The target was ribosome biogenesis GTPase A from Eubacteriales, a member of a family that helps assemble the large ribosomal subunit.

Target sequence: MALRIHWYPGHMSKARRIIKENIRLVDLVIELRDARIPRSSANPEFELLSRNKERMILLNKKDLADPAKTQEWIDYFMTQGVRGQALNCLNASDIRELKKTIIQTAGQKQKAVKERKGIRKAIRIMVVGIPNVGKSTLINRLAGGAKARTEDRPGVTRGKQWVKIHPFIDLLDTPGLLWPKSDDQNAMLNLAFIGSIRDEIIDLVELANTFLDTIMDRYPGPVAARYKLENIEGMKGYQLLEVICKNQGWIRTGGIPDLERGAKQLLNDFRSGRLGGITLETP

Starting design, a 65-residue helical minibinder: MTEYEMKKRSLEKNKGNIESFLRKARKKTGDKSLSFEPDDLEDFFEFSVQEMTTEEFIKRIRERR

Predicted structure:
Amino acid sequence: MALRIHWYPGHMSKARRIIKENIRLVDLVIELRDARIPRSSANPEFELLSRNKERMILLNKKDLADPAKTQEWIDYFMTQGVRGQALNCLNASDIRELKKTIIQTAGQKQKAVKERKGIRKAIRIMVVGIPNVGKSTLINRLAGGAKARTEDRPGVTRGKQWVKIHPFIDLLDTPGLLWPKSDDQNAMLNLAFIGSIRDEIIDLVELANTFLDTIMDRYPGPVAARYKLENIEGMKGYQLLEVICKNQGWIRTGGIPDLERGAKQLLNDFRSGRLGGITLETP
Amino acid sequence: MTEYEMKKRSLEKNKGNIESFLRKARKKTGDKSLSFEPDDLEDFFEFSVQEMTTEEFIKRIRERR
Repeated sequence: MALRIHWYPGHMSKARRIIKENIRLVDLVIELRDARIPRSSANPEFELLSRNKERMILLNKKDLADPAKTQEWIDYFMTQGVRGQALNCLNASDIRELKKTIIQTAGQKQKAVKERKGIRKAIRIMVVGIPNVGKSTLINRLAGGAKARTEDRPGVTRGKQWVKIHPFIDLLDTPGLLWPKSDDQNAMLNLAFIGSIRDEIIDLVELANTFLDTIMDRYPGPVAARYKLENIEGMKGYQLLEVICKNQGWIRTGGIPDLERGAKQLLNDFRSGRLGGITLETP
Repeated sequence: MTEYEMKKRSLEKNKGNIESFLRKARKKTGDKSLSFEPDDLEDFFEFSVQEMTTEEFIKRIRERR
């Protein structure tokens, strides 16, 4: 399957300029990614934009991912000199642990600044990510639901909003939205699989067939259990989708499998975690 | 190259996706005059990645006319 979306270059340039300006205002940049597709949910230009900044990578939606693979990714990031942490930003315990990590990182940064300047200053952080990785939810959870705003401080441009999440930590409340890379077909497919690309602009049956081809070597059990499949060894995705439709009673008038309905239900089951924790990429 | 010319090239590269959307949207709304112009591209990308609802996107296309 060839999924092609060609972002308008001017739109990409505007988003990049905003991020570049905002990065100058902060001490720590938190990149939010989806734990099911850690590589595909990254923006490769971000490393260049942030290479002189302290960084950490958060793998959100860990509850939808394979926990063994999530740990492999975190270990990989460590070999690259970047702190990684997995979370479900809807889980209060995960938010508490993340706050502890940010506070610890900010405390370490604050100590170094204090040694050089002799004055304790607030550590400024921002969150960036591509669409649909949960950035807005994470920001809201870090702020505690109530919007506590801080006054502008030296180095803050007009229109920037800061949220105090700790007496010495300010979070930049502004879009940190990076667009996914359009010339990587595997990345675009993975974004489509997890529902980051709107289904109305893609061939959903072809996507579902490709999804089954992608995961059945590694995750045959969960799919078979969910749809009560038997004797499916060696089947291609298009054959499996037909069997799924028949087993589930997704049949059109005339006894024809309702492939559109089957594709939608299969992908929704994956996206919602009803197929268990599935990770589409390895380090 | 002008901004309009860049938008026009980007529209052409996304023509298949845009035509697929328009076909479905015209059927759903009953509005056969629904069209797409280069100035709609930024909204289309927001729509494509679910940063904008289908209803809001159609509304913006109509209002820009």

The site on the target consisted mostly of loops. It included an aromatic stretch near the N-terminus (H6, W7, Y8, H11), a nonpolar patch (P131, L177, W179), and a loop from G195 to D203 that mixed charged residues with isoleucines. Binder helix 1 lay along target R4 to Y8 and reached E200, while helix 2 and the following loop touched all three regions. All complexes described here were modelled, so the contacts and outcomes are predictions rather than measurements.

The first mutant, S20I, was far more likely to bind than the starting design, by the model. In binder helix 1, S20 had only grazed target E200, whereas I20 packed against target I201, I202 and D203. Binder N17 gained a hydrogen bond to the target backbone at I201, and binder K24 lost one at E200. The larger nonpolar side chain probably covered the target's isoleucines as serine could not. This mutant became the working design.

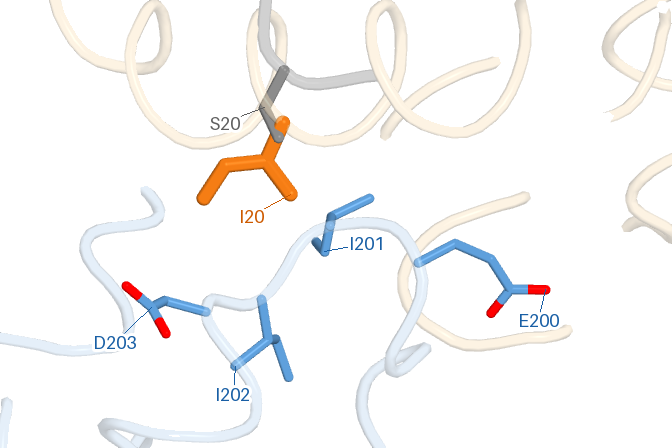
S20I beside target E200, I201, I202 and D203, with the old side chain gray, the new one orange and target residues blue. In every panel, a dashed line is a polar contact in that particular model; the text counts only contacts that most of the models share.

S10Y with F21L, both in helix 1, was predicted to be neutral. Binder S10 had brushed target H6 and Y8, while Y10 lay across H6 through P9. Binder L21 rested on target I201, which F21 had scarcely reached. Other contacts formed, though binder T54 lost its hydrogen bond to target E200. The broader contact brought no clear benefit, and neither mutation was kept.

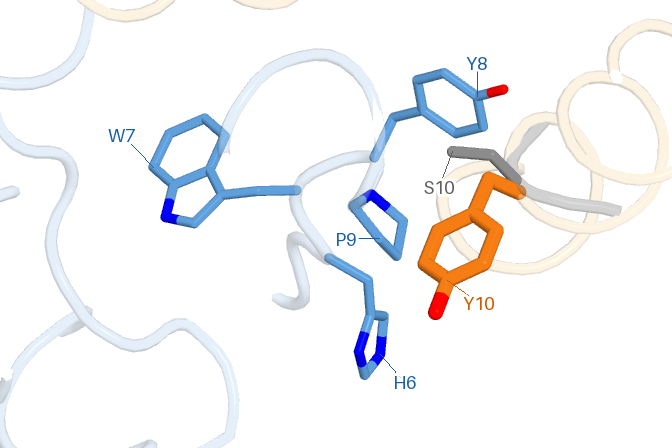
S10Y with target H6, W7, Y8 and P9.

Combining F45L, E46D and F47V in helix 2 was predicted to be strongly deleterious. Binder F45 had sat against target H6, W7, Y8 and W179, binder E46 had hydrogen-bonded to target H11, and binder F47 had covered target R198 and I201. The mutant could not be placed reliably on the target. Shortening all three side chains may have left this face underfilled, but their effects were not separable. The mutant was dropped.

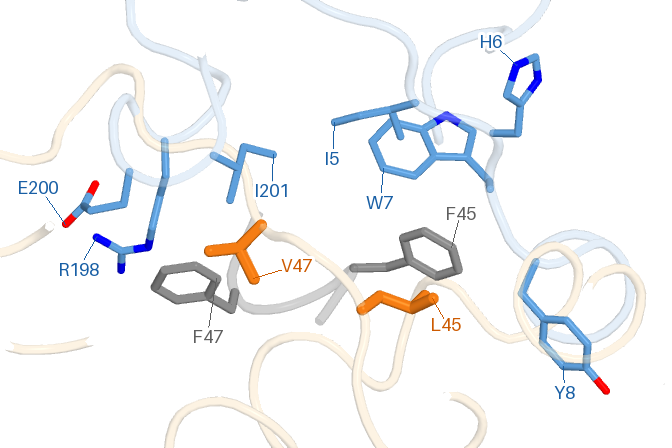
F45L and F47V overlaid on the working design's pose, near target I5 to Y8, R198, E200 and I201.

F47R alone made the binder far less likely to bind, by the model, and was rejected. No dependable pose emerged. The ring of binder F47 had packed against target R198 and I201 while its backbone hydrogen-bonded to R198. Arginine plausibly gave up that flat nonpolar surface and also brought a positive charge next to the target's own.

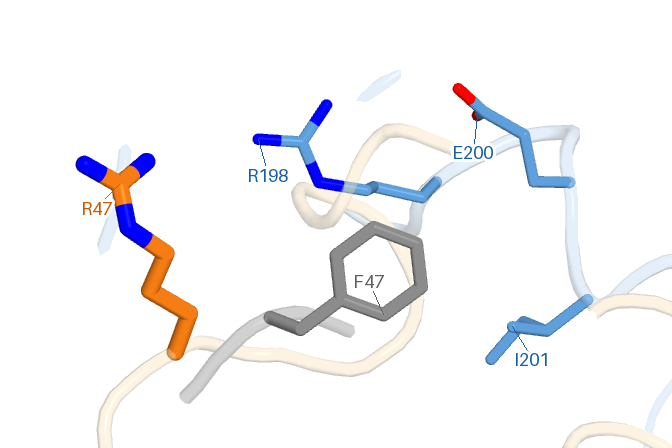
F47R overlaid on the working design's pose, with target R198, E200 and I201.

The mutant carrying E3R, K13A and F44V was predicted to be severely deleterious, and its placement was uncertain. Binder E3 had hardly touched target Y8, but binder K13 had leaned on target H6, and binder F44 on target I201. Trimming those two packing side chains was a likely cause, although the charge reversal could not be excluded. The working design was unchanged.

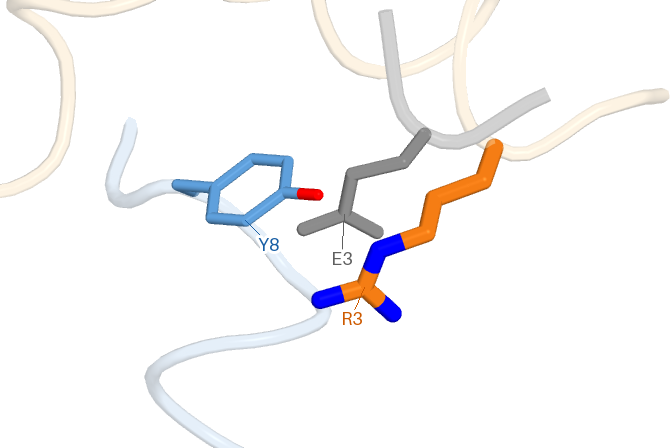
E3R superimposed on the working design's pose, next to target Y8.

L41I together with E51M was predicted to be beneficial, and both were carried forward. Binder position 41, in helix 2, had no persistent target contact before or after. In the following loop, M51 packed against target P131, as E51 had. An uncharged methionine may suit that nonpolar ring better than glutamate, but the contacts themselves did not explain the gain or assign it to either mutation.

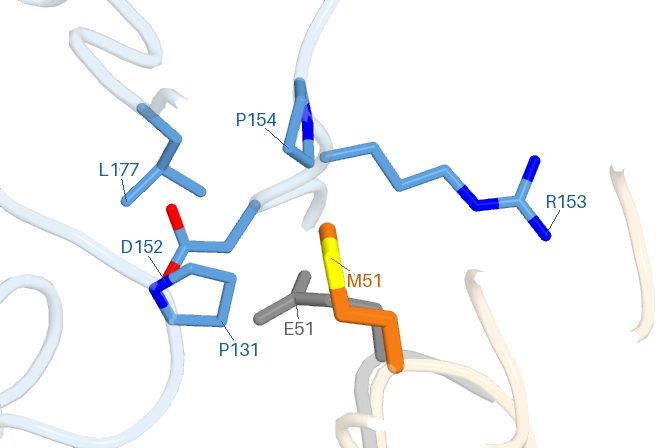
E51M among target P131, D152, R153, P154 and L177.

With Q50V, binding became far less likely, by the model. In the binder loop, Q50 had hydrogen-bonded to the backbone of target G195 and rested against R198. Valine's side chain cannot make that bond, which may have mattered in this sequence context, though there was no trustworthy pose to inspect. The working design kept Q50.

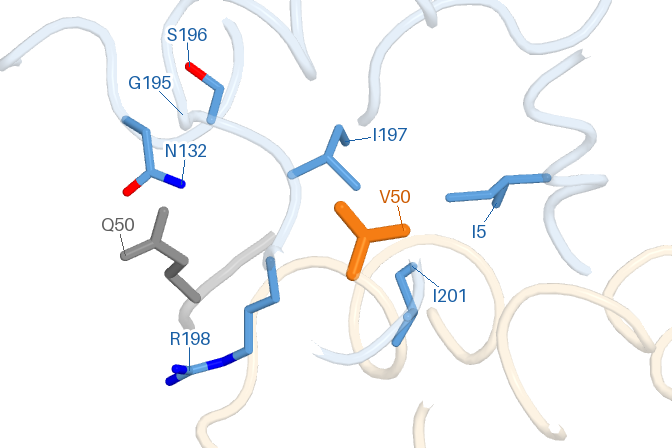
Q50V overlaid on the working design's pose, with target I5, N132, G195 to R198, and I201.

M51P was predicted to be deleterious and was not retained. Binder P51 gave up methionine's packing on target P131 and only skimmed N132 and R198. Neighbouring binder Q50 lost its contacts with target G195 and R198, although helix 1 gained some elsewhere. Proline's short reach and constrained backbone probably disturbed the fit of the loop.

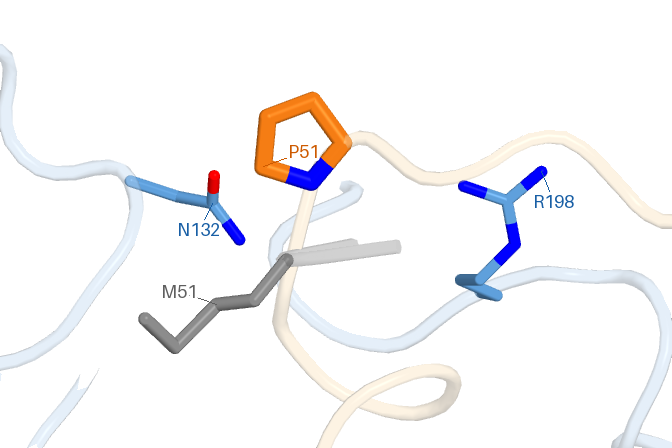
M51P near target N132 and R198, with the earlier binder superimposed on the mutant's pose.

Mutating helix 1 with K7Y, K13Q and I20R left the binder less likely to bind, by the model. Binder Y7 and Q13 kept their predecessors' partners, target Y8 and H6. Binder R20 still lay against target I201 to D203 and added a hydrogen bond to the I201 backbone, but binder N17, K24 and F47 each lost contacts with that loop. A charged side chain may have fitted the isoleucines poorly, though it was not tested alone. None was kept.

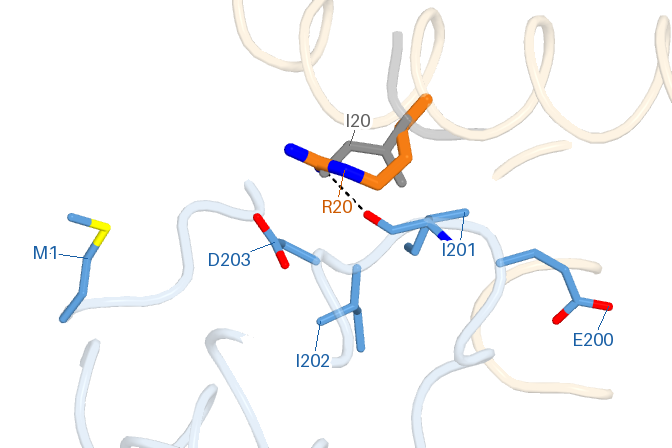
I20R with target M1 and E200 to D203.

The pair I20K and M51Y was predicted to be strongly deleterious and was discarded. Binder K20 touched only target I201, where I20 had also reached I202 and D203, and binder N17 and K24 lost hydrogen bonds to that loop's backbone. Binder Y51 kept target P131 and added L177. The losses clustered around position 20, suggesting lysine as the main cost without clearing tyrosine.

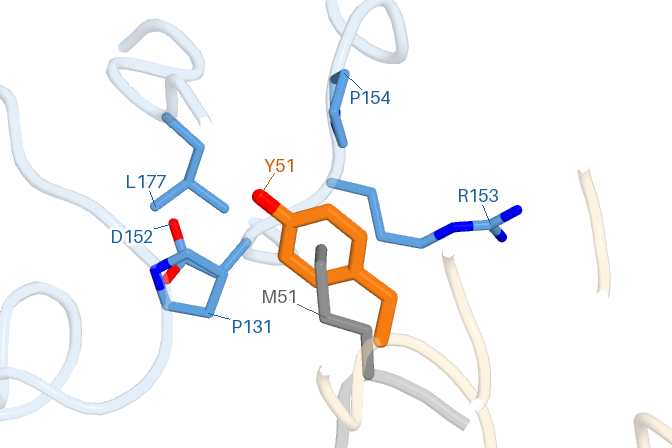
M51Y among target P131, D152, R153, P154 and L177.

R60G left the likelihood of binding about the same, by the model. Neither arginine nor glycine at this position in binder helix 3 made lasting contact with the target, consistent with a place outside the interface. R60 stayed.

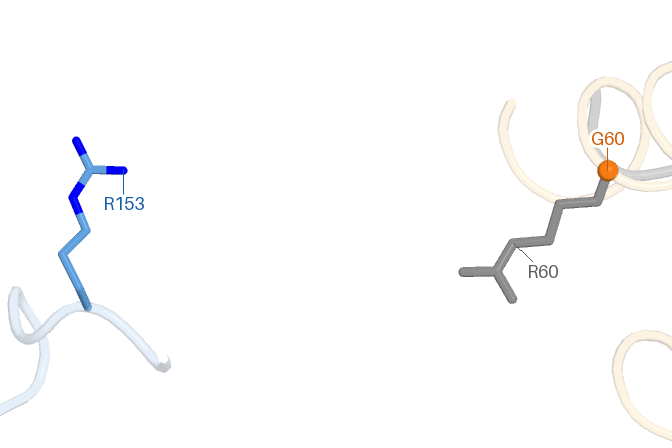
R60G shown with target R153.

M6I, F45L and Q50V in combination were predicted to be beneficial, and this mutant became the working design. Packing at binder position 6 shifted from target Y8 to P9. Binder L45 held target W7 and Y8 but released I5 and H6. Binder V50 lost the hydrogen bond to target G195 and packed against S196 and R198. Binder F21 also gained contact with target E200, and binder E46 a hydrogen bond to target H11. Q50V alone and F45L in another combination had both fared very poorly, so their effects seemed to depend on the surrounding sequence. The contacts did not reveal why.

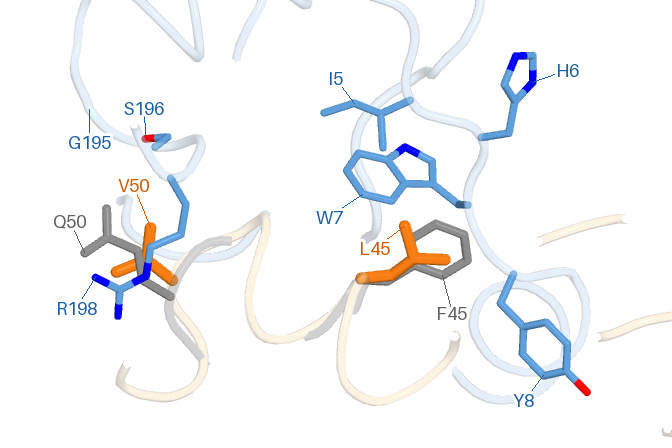
F45L and Q50V with target I5 to Y8, G195, S196 and R198.

A mutant with K7L, S48A and M51E was less likely to bind, by the model, and was set aside. Binder L7 still lay on target Y8, and binder A48 preserved the backbone-to-backbone hydrogen bond with target R198. Binder M51 had by now reached both target P131 and L177, whereas E51 met only P131. Binder E46 also lost target H11. This fitted a preference for methionine over glutamate at the nonpolar patch, although the other mutations may have contributed.

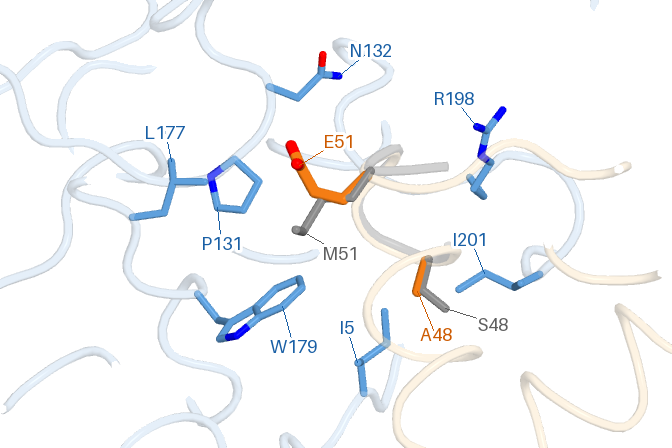
M51E and S48A with target I5, P131, N132, L177, W179, R198 and I201.

E42M plus F47Q, in helix 2, was predicted to be highly deleterious and was not adopted. Binder E42 had packed against target Y8 and H11, and binder F47 against target R198, E200 and I201. As with valine and arginine at position 47, no credible complex was obtained, pointing to loss of the ring as a probable shared cause. The effect of E42M remained unresolved.

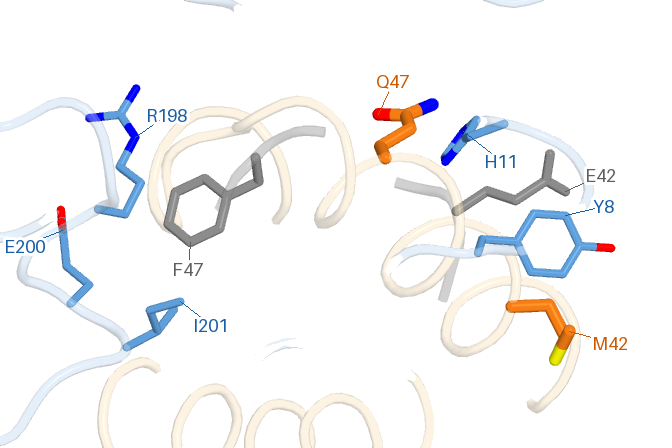
F47Q and E42M overlaid on the working design's pose, with target Y8, H11, R198, E200 and I201.

N17D with F21I, in helix 1, made binding far less likely, by the model, and neither was kept. Both new side chains still touched target I201, but binder I21 did not reach target E200 as F21 had. Binder I20 lost its packing on target I201 and I202, and binder K24 its hydrogen bond to the target backbone at D199. Repulsion between aspartate and this acidic loop, loss of the ring, or both may have loosened the fit.

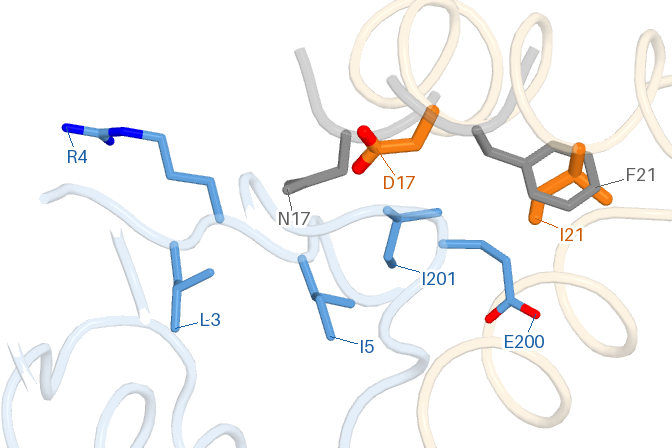
N17D and F21I with target L3, R4, I5, E200 and I201.

The best design overall carried M6I, S20I, L41I, F45L, Q50V and E51M, and was far more likely to bind than the start, by the model.

Final sequence: MTEYEIKKRSLEKNKGNIEIFLRKARKKTGDKSLSFEPDDIEDFLEFSVVMMTTEEFIKRIRERR

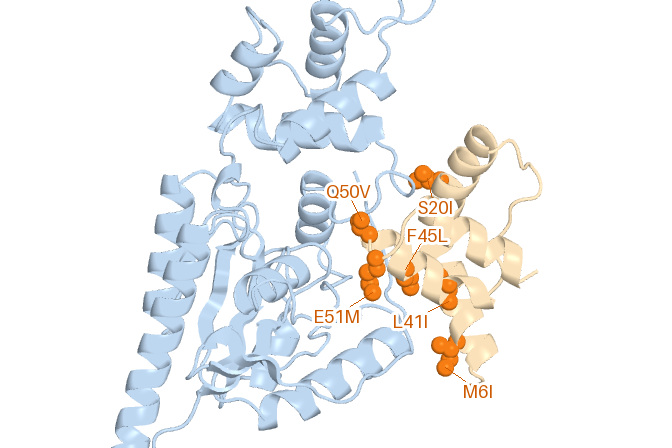
The final complex, with the target pale blue, the binder pale orange and side chains that differ from the start as orange spheres.

Overall, the predictions favored nonpolar cover for the target loop around R198, I201 and I202. The clearest evidence was for isoleucine at binder position 20 and phenylalanine at 47, with binder N17, F21 and F44 also surrounding target I201. The binder backbone at 47, 48 and 52 hydrogen-bonded to target R198, and binder K24 and T54 added bonds to the same loop. Elsewhere, the favored design set binder L45 and V49 against the target's aromatic residues and a flexible, nonpolar M51 against target P131 and L177. The predictions disfavored replacing binder F47 or putting proline at 51, as well as combinations that placed positive charge at 20 or negative charge at 17 or 51. Valine at binder position 50 was favored only in the company of I6 and L45, and was best avoided as a lone mutation.